Scientist: The target is an antigenic cell wall galactomannoprotein from Mycosphaerellaceae, possibly just one domain.

Target sequence: MQLLLVATLVNCFTAVSGQAASIVPALQLVQSHVRYVNSLVNAFDGNPYTGTLDSVNINQAADDLGHAVEYATRIADASPLLDETDSESVAAAVISLRPDVEGLLKNIAAKRWAFDRVVVGLFSVSKQVQTTLTDQKALTAALGNAIAEKLSGAYREAAPQLLNEFMMAFDTAIGAYVTQYPKLWQ

Starting minibinder, 88 residues: KTFVETLIDNMREDVEAIDRARAAFAAGEEPDEPAVRYFRGALRDPGAYRETLRELYADALVLYQRASPASRPEALGQLRYFERLLAE

Modelled complex:
């Protein structure tokens, strides 16, 4: 983490002062992790013999995504205030990320039935999916706030509404998991 | 607590419920606990019970393979538990 941050900042100072060049790649890394988690969720069918391994692998990918989000937050926290051009580049990266995040959240919600099928004893992994979504929501909020503090002009003014839209997408997905049933009911 | 550790905790509850259900089944008793009642009901159909044990064994194997060093002894104990039940 720190070595990547330091190397990125040094490169920006030696060539061009541009913290957008650090934040944008960090957001692109988040985007690649979102796409990877989504590919695993798309393939997931809750098969009783492979579903536990599949859910452990999805959880590991979600942890890796969470670490990428935390890294992006640290990059944003270290950034000076962005000028309008850099703010536009970061905003474009967030807007590009949005359909991937919303797509993943919709896919996780639609796959509730598959997560219900993965049962370790009497409890499905669906409860842990709810917990993971709640944790990821908090990490996403922290990233969104860290970025918003560095934006200038109209981009800064628009940031709270965009963040709220991400939070609503998380709440919809978490809502799909609010009802929890023991295996005895399923 | 990690995801795998949570699943090992869930499996511990299952092992305890299965032991109580086997005792209740042998005694002809109707247990109050939902988990114990579930496994007691499964014992009435040996084929379905054995399939449930195979699924739990497969889960225990994954948990053992992915357990941290601190959790590995318990995960191994759970795996051996289901191995013994399947050998019966």
């Amino acid at each position: 983490m720190q070595l990547l941050l330091v190397a990125t900042l040094v490169n920006c100072f030696t060539a061009v002062s541009g913290q957008a060049a650090s934040i944008v790649p960090a957001l692109q890394l988040v985007q690649s992790h979102v796409r990877y988690v989504n590919s695993l969720v798309n393939a997931f069918d809750g098969n009783p013999y492979t579903g536990t391994l599949d859910s452990v692998n999805i959880n590991q990918a979600a942890d890796d995504l969470g670490h990428a989000v935390e890294y992006a937050t640290r990059i944003a926290d270290a950034s000076p205030l962005l000028d309008e051009t850099d703010s536009e580049s970061v905003a474009a990266a967030v807007i590009s990320l949005r359909p991937d995040v919303e797509g993943l959240l919709k896919n996780i919600a639609a796959k509730r039935w598959a997560f219900d099928r993965v049962v370790v004893g009497l409890f499905s992994v669906s409860k842990q999916v709810q917990t993971t979504l709640t944790d990821q929501k908090a990490l996403t909020a922290a990233l969104g706030n860290a970025i918003a503090e560095k934006l200038s002009g109209a981009y800064r003014e628009a940031a709270p509404q965009l963040l709220n839209e991400f939070m609503m997408a998380f709440d919809t997905a978490i809502g799909a998991y609010v009802t929890q049933y023991p295996k005895l009911w399923q | 607590k990690t995801f795998v550790e949570t699943l090992i905790d869930n499996m511990r509850e299952d092992v305890e419920a299965i032991d109580r259900a086997r005792a209740a089944f042998a005694a002809g008793e109707e247990p109050d606990e939902p988990a114990v009642r579930y496994f007691r009901g499964a014992l009435r159909d040996p084929g379905a019970y054995r399939e449930t044990l195979r699924e739990l064994y497969a889960d225990a194997l994954v948990l053992y393979q992915r357990a941290s060093p601190a959790s590995r002894p318990e995960a191994l104990g759970q795996l051996r538990y289901f191995e013994r039940l399947l050998a019966e």

Where is the site?

Colleague: It spans a helical target face around T52 and V56, nearby Q128, and loops bearing Y49, L122, F123 and K183. All structures and outcomes here are computed, with no experiment behind them.

Scientist: Does P34->W + F39->N + D59->S weaken or strengthen the binder's grip?

Colleague: It greatly strengthens the predicted grip, making this design the parent for further mutations. In helix 2, W34 only grazes the target, and N39 gives up phenylalanine's packing against target L122. In helix 3, S59 keeps aspartate's hydrogen bond to target T52. Shedding charge there may help, though no mutation is isolated.

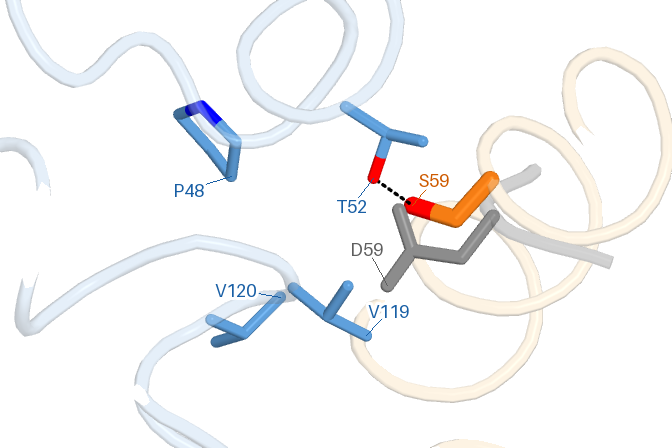
D59->S, old side chain gray and new orange, with target P48, T52, V119 and V120 in blue. Here and below, any dashes link polar atoms that lie close in one sampled model; a bond that most other predictions lack is treated as absent in the text.

Scientist: Is binding diminished with T6->D + N10->D + E55->Q?

Colleague: Yes, predicted binding falls sharply. The parent's T6, in helix 1, meets target Q128, and its E55, in helix 3, meets target P48 and Y49. This design cannot be placed reliably, so contacts offer no explanation.

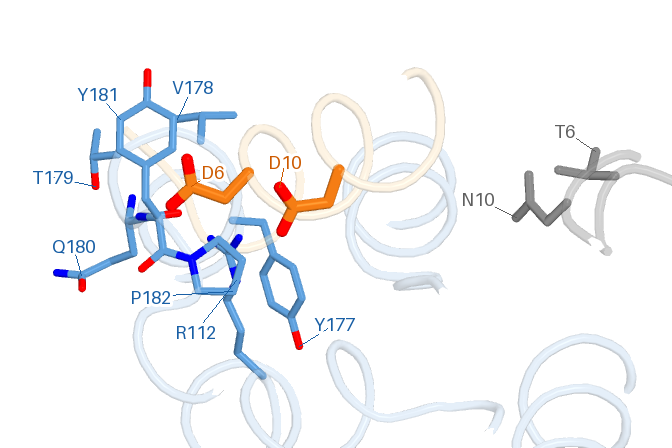
N10->D and T6->D laid onto the parent's pose, with target residues including R112, Y177 and Y181.

Scientist: Which binds more strongly, F3->W + L7->Y + E55->D or the parent?

Colleague: The parent, by a wide predicted margin. In helix 1, W3 loses target V56 and V125, while Y7 gains a hydrogen bond to target S55. The shorter D55 loses target Y49, as do binder E51 and R54. The binder shifts, perhaps to accommodate the larger rings.

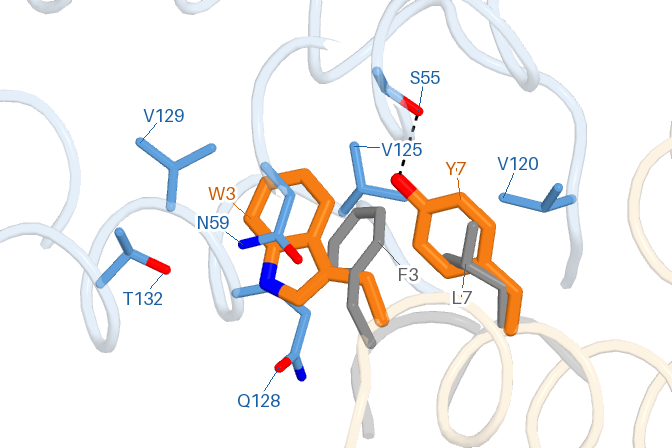
F3->W and L7->Y with target S55, N59, V125 and Q128.

Scientist: What would you expect from T6->D + D14->N?

Colleague: Expect roughly unchanged binding, so the parent stays. D6 turns packing against target Q128 into a hydrogen bond, N14 in helix 1 picks up target L122, and binder E13 forms a salt bridge with target K183. Extra contacts need not bring an advantage.

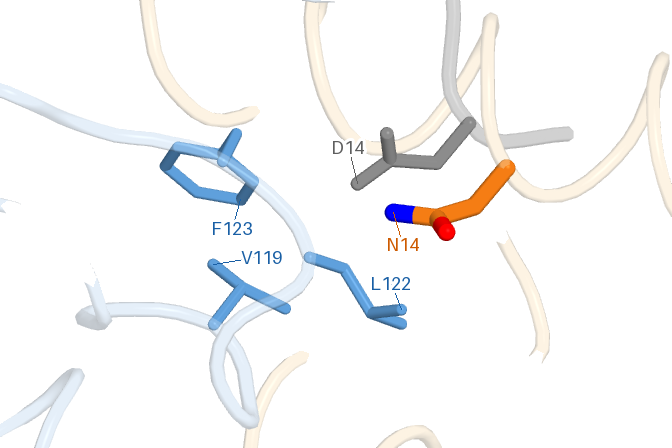
D14->N with target V119, L122 and F123.

Scientist: What does T6->D + D14->N + E55->Q do to affinity?

Colleague: It raises predicted affinity, and all three carry forward. Only E55->Q separates this from the previous design. Glutamine lies against target P48 and Y49 as glutamate did, suggesting that this patch prefers a neutral side chain of similar length.

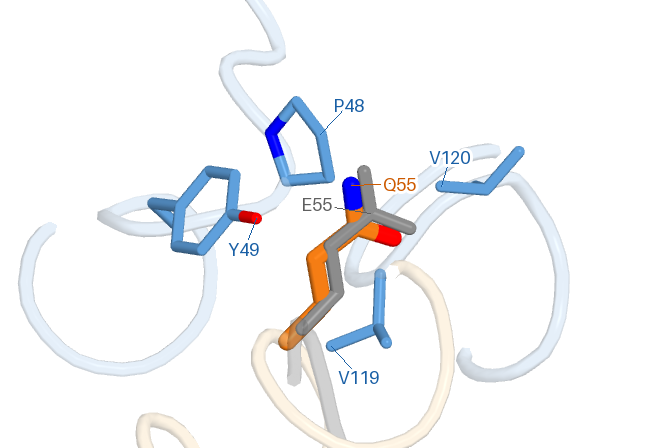
E55->Q with target P48, Y49, V119 and V120.

Scientist: Any binding benefit from F3->G + R54->G + R66->M?

Colleague: None; it is a major predicted liability, with no dependable pose. Glycines remove F3's ring from target V56 and V125, and R54's side chain from target Y49, and may loosen helices 1 and 3. Methionine cannot reproduce R66's hydrogen bond to target N57.

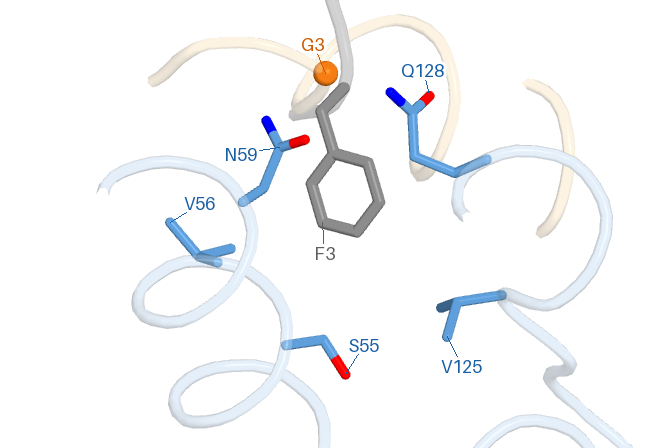
F3->G with target S55, V56, N59, V125 and Q128.

Scientist: Does N14->R + Y38->I + A58->R tighten or loosen the grip?

Colleague: It loosens the modelled grip considerably. The original residues, one per helix, only brush target L122, F123 or Y49. Two long cations might fit poorly there, but the new placement is too uncertain to tell.

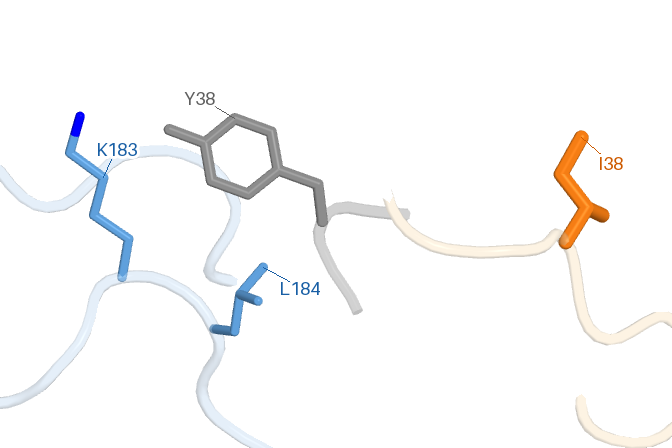
Y38->I laid onto the parent's pose, with target K183 and L184.

Scientist: Is binding diminished with L7->A + Y38->F + Q55->R?

Colleague: Yes, greatly, in the prediction. A7 still meets target F123, and F38 sits more firmly against target L122. R55 adds target V120 but brings charge back beside target P48 and Y49, which may be costly. Binder R66 also loses its hydrogen bond to target N57.

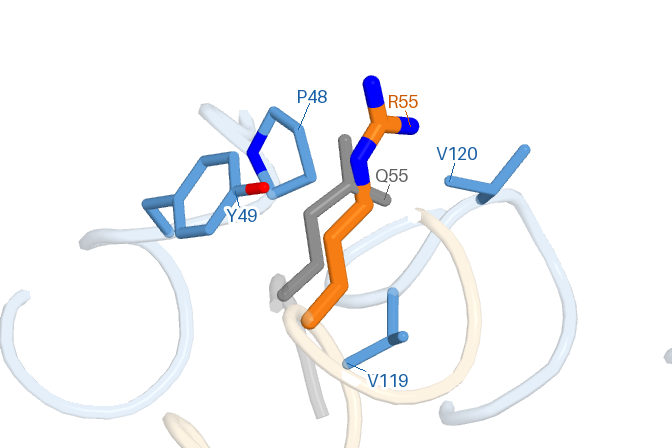
Q55->R with target P48, Y49, V119 and V120.

Scientist: How does F3->S + E13->A + L63->F rank against the parent?

Colleague: The parent is predicted to bind far more strongly. Serine cannot replace F3's broad packing, alanine cannot keep E13's salt bridge to target K183, and F63 adds bulk where helix 3 meets target T52. With no trustworthy pose, these remain possible causes.

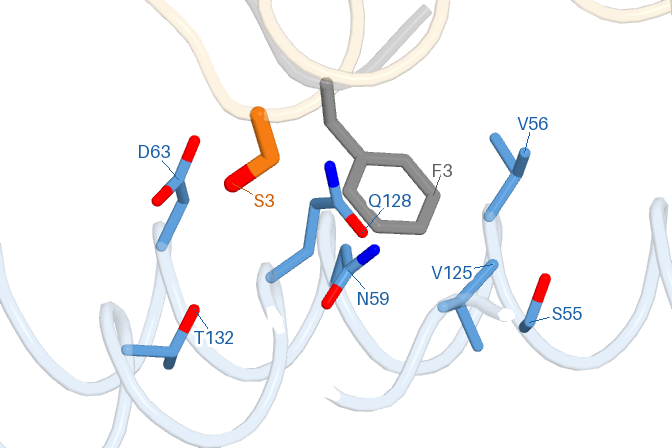
F3->S with target S55, V56, N59, V125 and Q128.

Scientist: What should I expect from M11->V + R37->K + S59->D?

Colleague: Expect much weaker binding. Binder positions 11 and 7 in helix 1 both lose target F123, and K37 in helix 2 loses arginine's contact with target L184. D59 still hydrogen-bonds to target T52, so lost packing or the restored charge may be responsible.

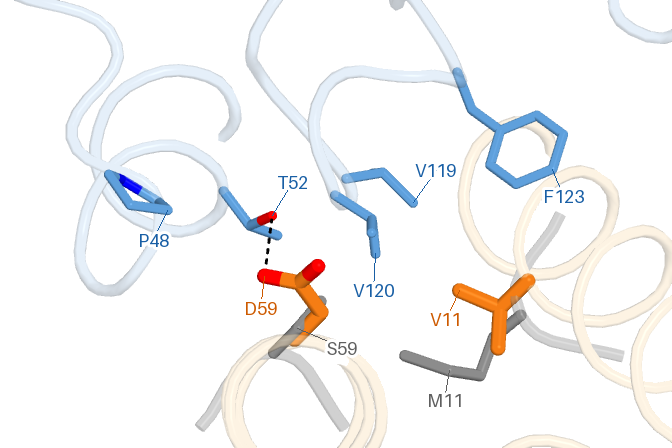
S59->D and M11->V with target T52, V119 and F123.

Scientist: How does N10->D + W34->P + N39->F affect affinity?

Colleague: It raises computed affinity, giving a new parent. Restoring P34 reduces contact with target L184, while restoring F39 recovers plausibly useful hydrophobic packing against target L122. D10 stays against target F123, and binder N14 gains hydrogen bonds to target K183 and the L122 backbone.

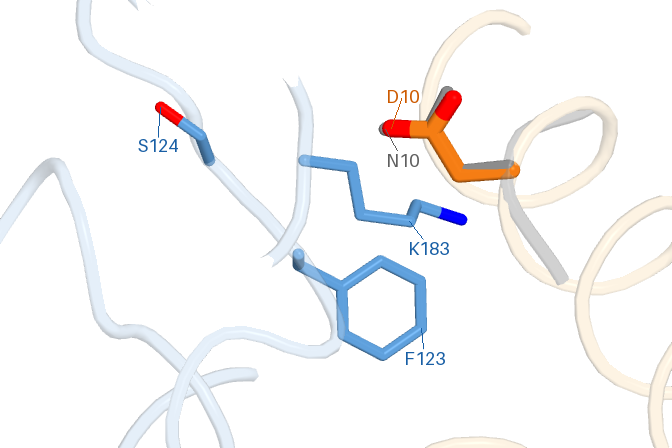
N10->D with target F123, S124 and K183.

Scientist: Any benefit from V4->I + R54->Y + L63->M?

Colleague: None; predicted binding suffers badly. In the parent, these positions rest against target V56, Y49 and T52, respectively. The replacements could all pack in principle, but no reliable arrangement emerges, leaving the cause unclear.

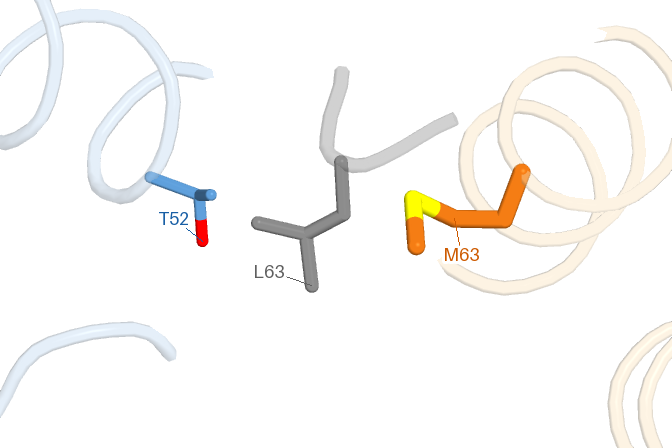
L63->M laid onto the parent's pose, with target T52.

Scientist: Does N14->D + Q55->R + L63->F weaken or strengthen the grip?

Colleague: It greatly weakens the predicted grip. D14 lacks asparagine's side-chain donor and loses both hydrogen bonds, while R55 leaves target P48 and Y49 for V120. F63 spreads from target T52 onto L53 and V56, but the binder shifts and its Y38 loses its packing.

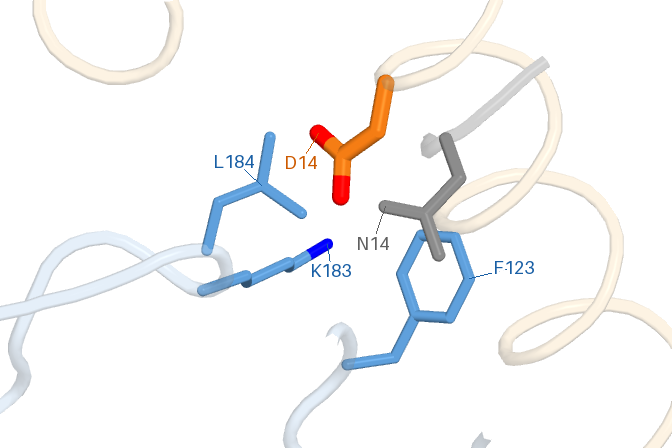
N14->D, with the parent laid onto the new pose, and target F123, K183 and L184.

Scientist: Is binding reduced with L7->Y + P34->M + L56->E?

Colleague: Yes, modelled binding drops steeply. Y7 gains a hydrogen bond to target T52, but the pose moves and M34 makes no lasting contact. In helix 3, E56 loses leucine's packing against target L122, probably a poor neighbor for a charge.

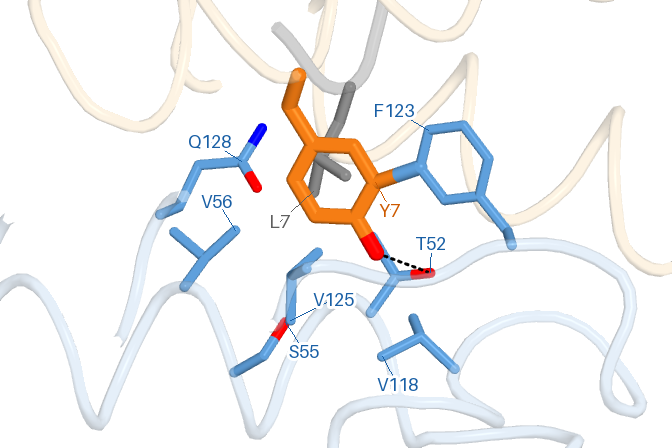
L7->Y with target T52, V56, F123 and V125.

Scientist: Which binds more strongly, E51->K + V62->I + R66->K or the parent?

Colleague: The prediction favors the parent. Along helix 3, I62 keeps valine's contacts with target T52 and L53, but the lysines lose the hydrogen bonds to target Y49 and N57, which may explain the decline.

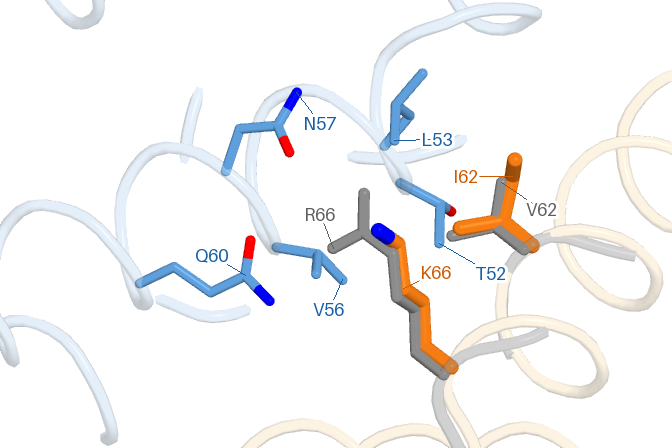
V62->I and R66->K with target T52, L53, V56 and N57.

Scientist: What would you expect from R20->E + A42->L?

Colleague: Expect stronger binding, probably, and both are kept. Position 20 in helix 1 and position 42 in helix 2 make no persistent target contact before or after. Binder L56 gains packing against target F123, so the effect may be indirect.

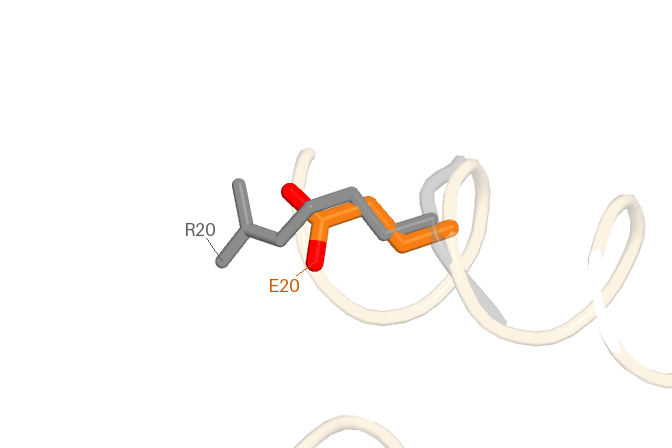
R20->E, with no target residue close enough to draw.

Scientist: Which design is best overall?

Colleague: That one, predicted to bind far better than the start, with a confidently modelled interface. It carries T6->D + N10->D + D14->N + R20->E + A42->L + E55->Q + D59->S.

Its sequence: KTFVEDLIDDMRENVEAIDEARAAFAAGEEPDEPAVRYFRGLLRDPGAYRETLRQLYASALVLYQRASPASRPEALGQLRYFERLLAE

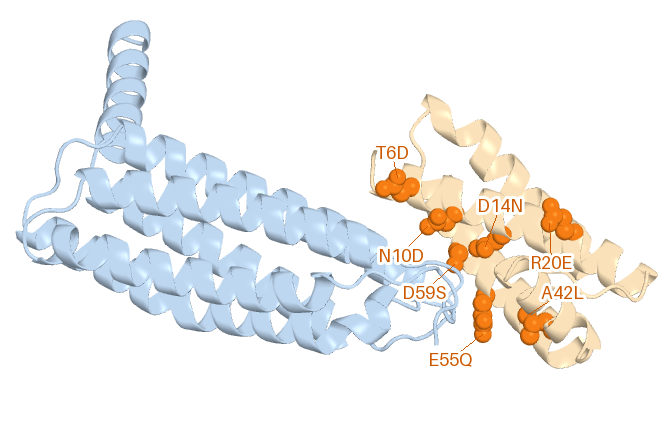
The final complex, target pale blue and binder pale orange, with side chains that differ from the start as orange spheres.

Scientist: What does this target want from a binder?

Colleague: The predictions favor hydrophobic packing on two patches. Binder F3, V4, V62 and L63 cover the target's helical face, while binder L7, M11, Y38, F39 and L56 surround target L122 and F123. They favor neutral polar side chains at binder N14, Q55 and S59, with binder D6, E13, E51 and R66 making polar links to target Q128, K183, Y49 and N57, respectively.

They disfavor resizing F3 or L7, charge at binder positions 55, 56 or 59, and lysine at 51 or 66, although most of that evidence comes from combined mutations. Context matters too: D6, D10 and Q55 fare badly in an early design yet all belong to the best. Both designs pairing D10 with D14 fare poorly, which hints at avoiding those neighboring acids on helix 1.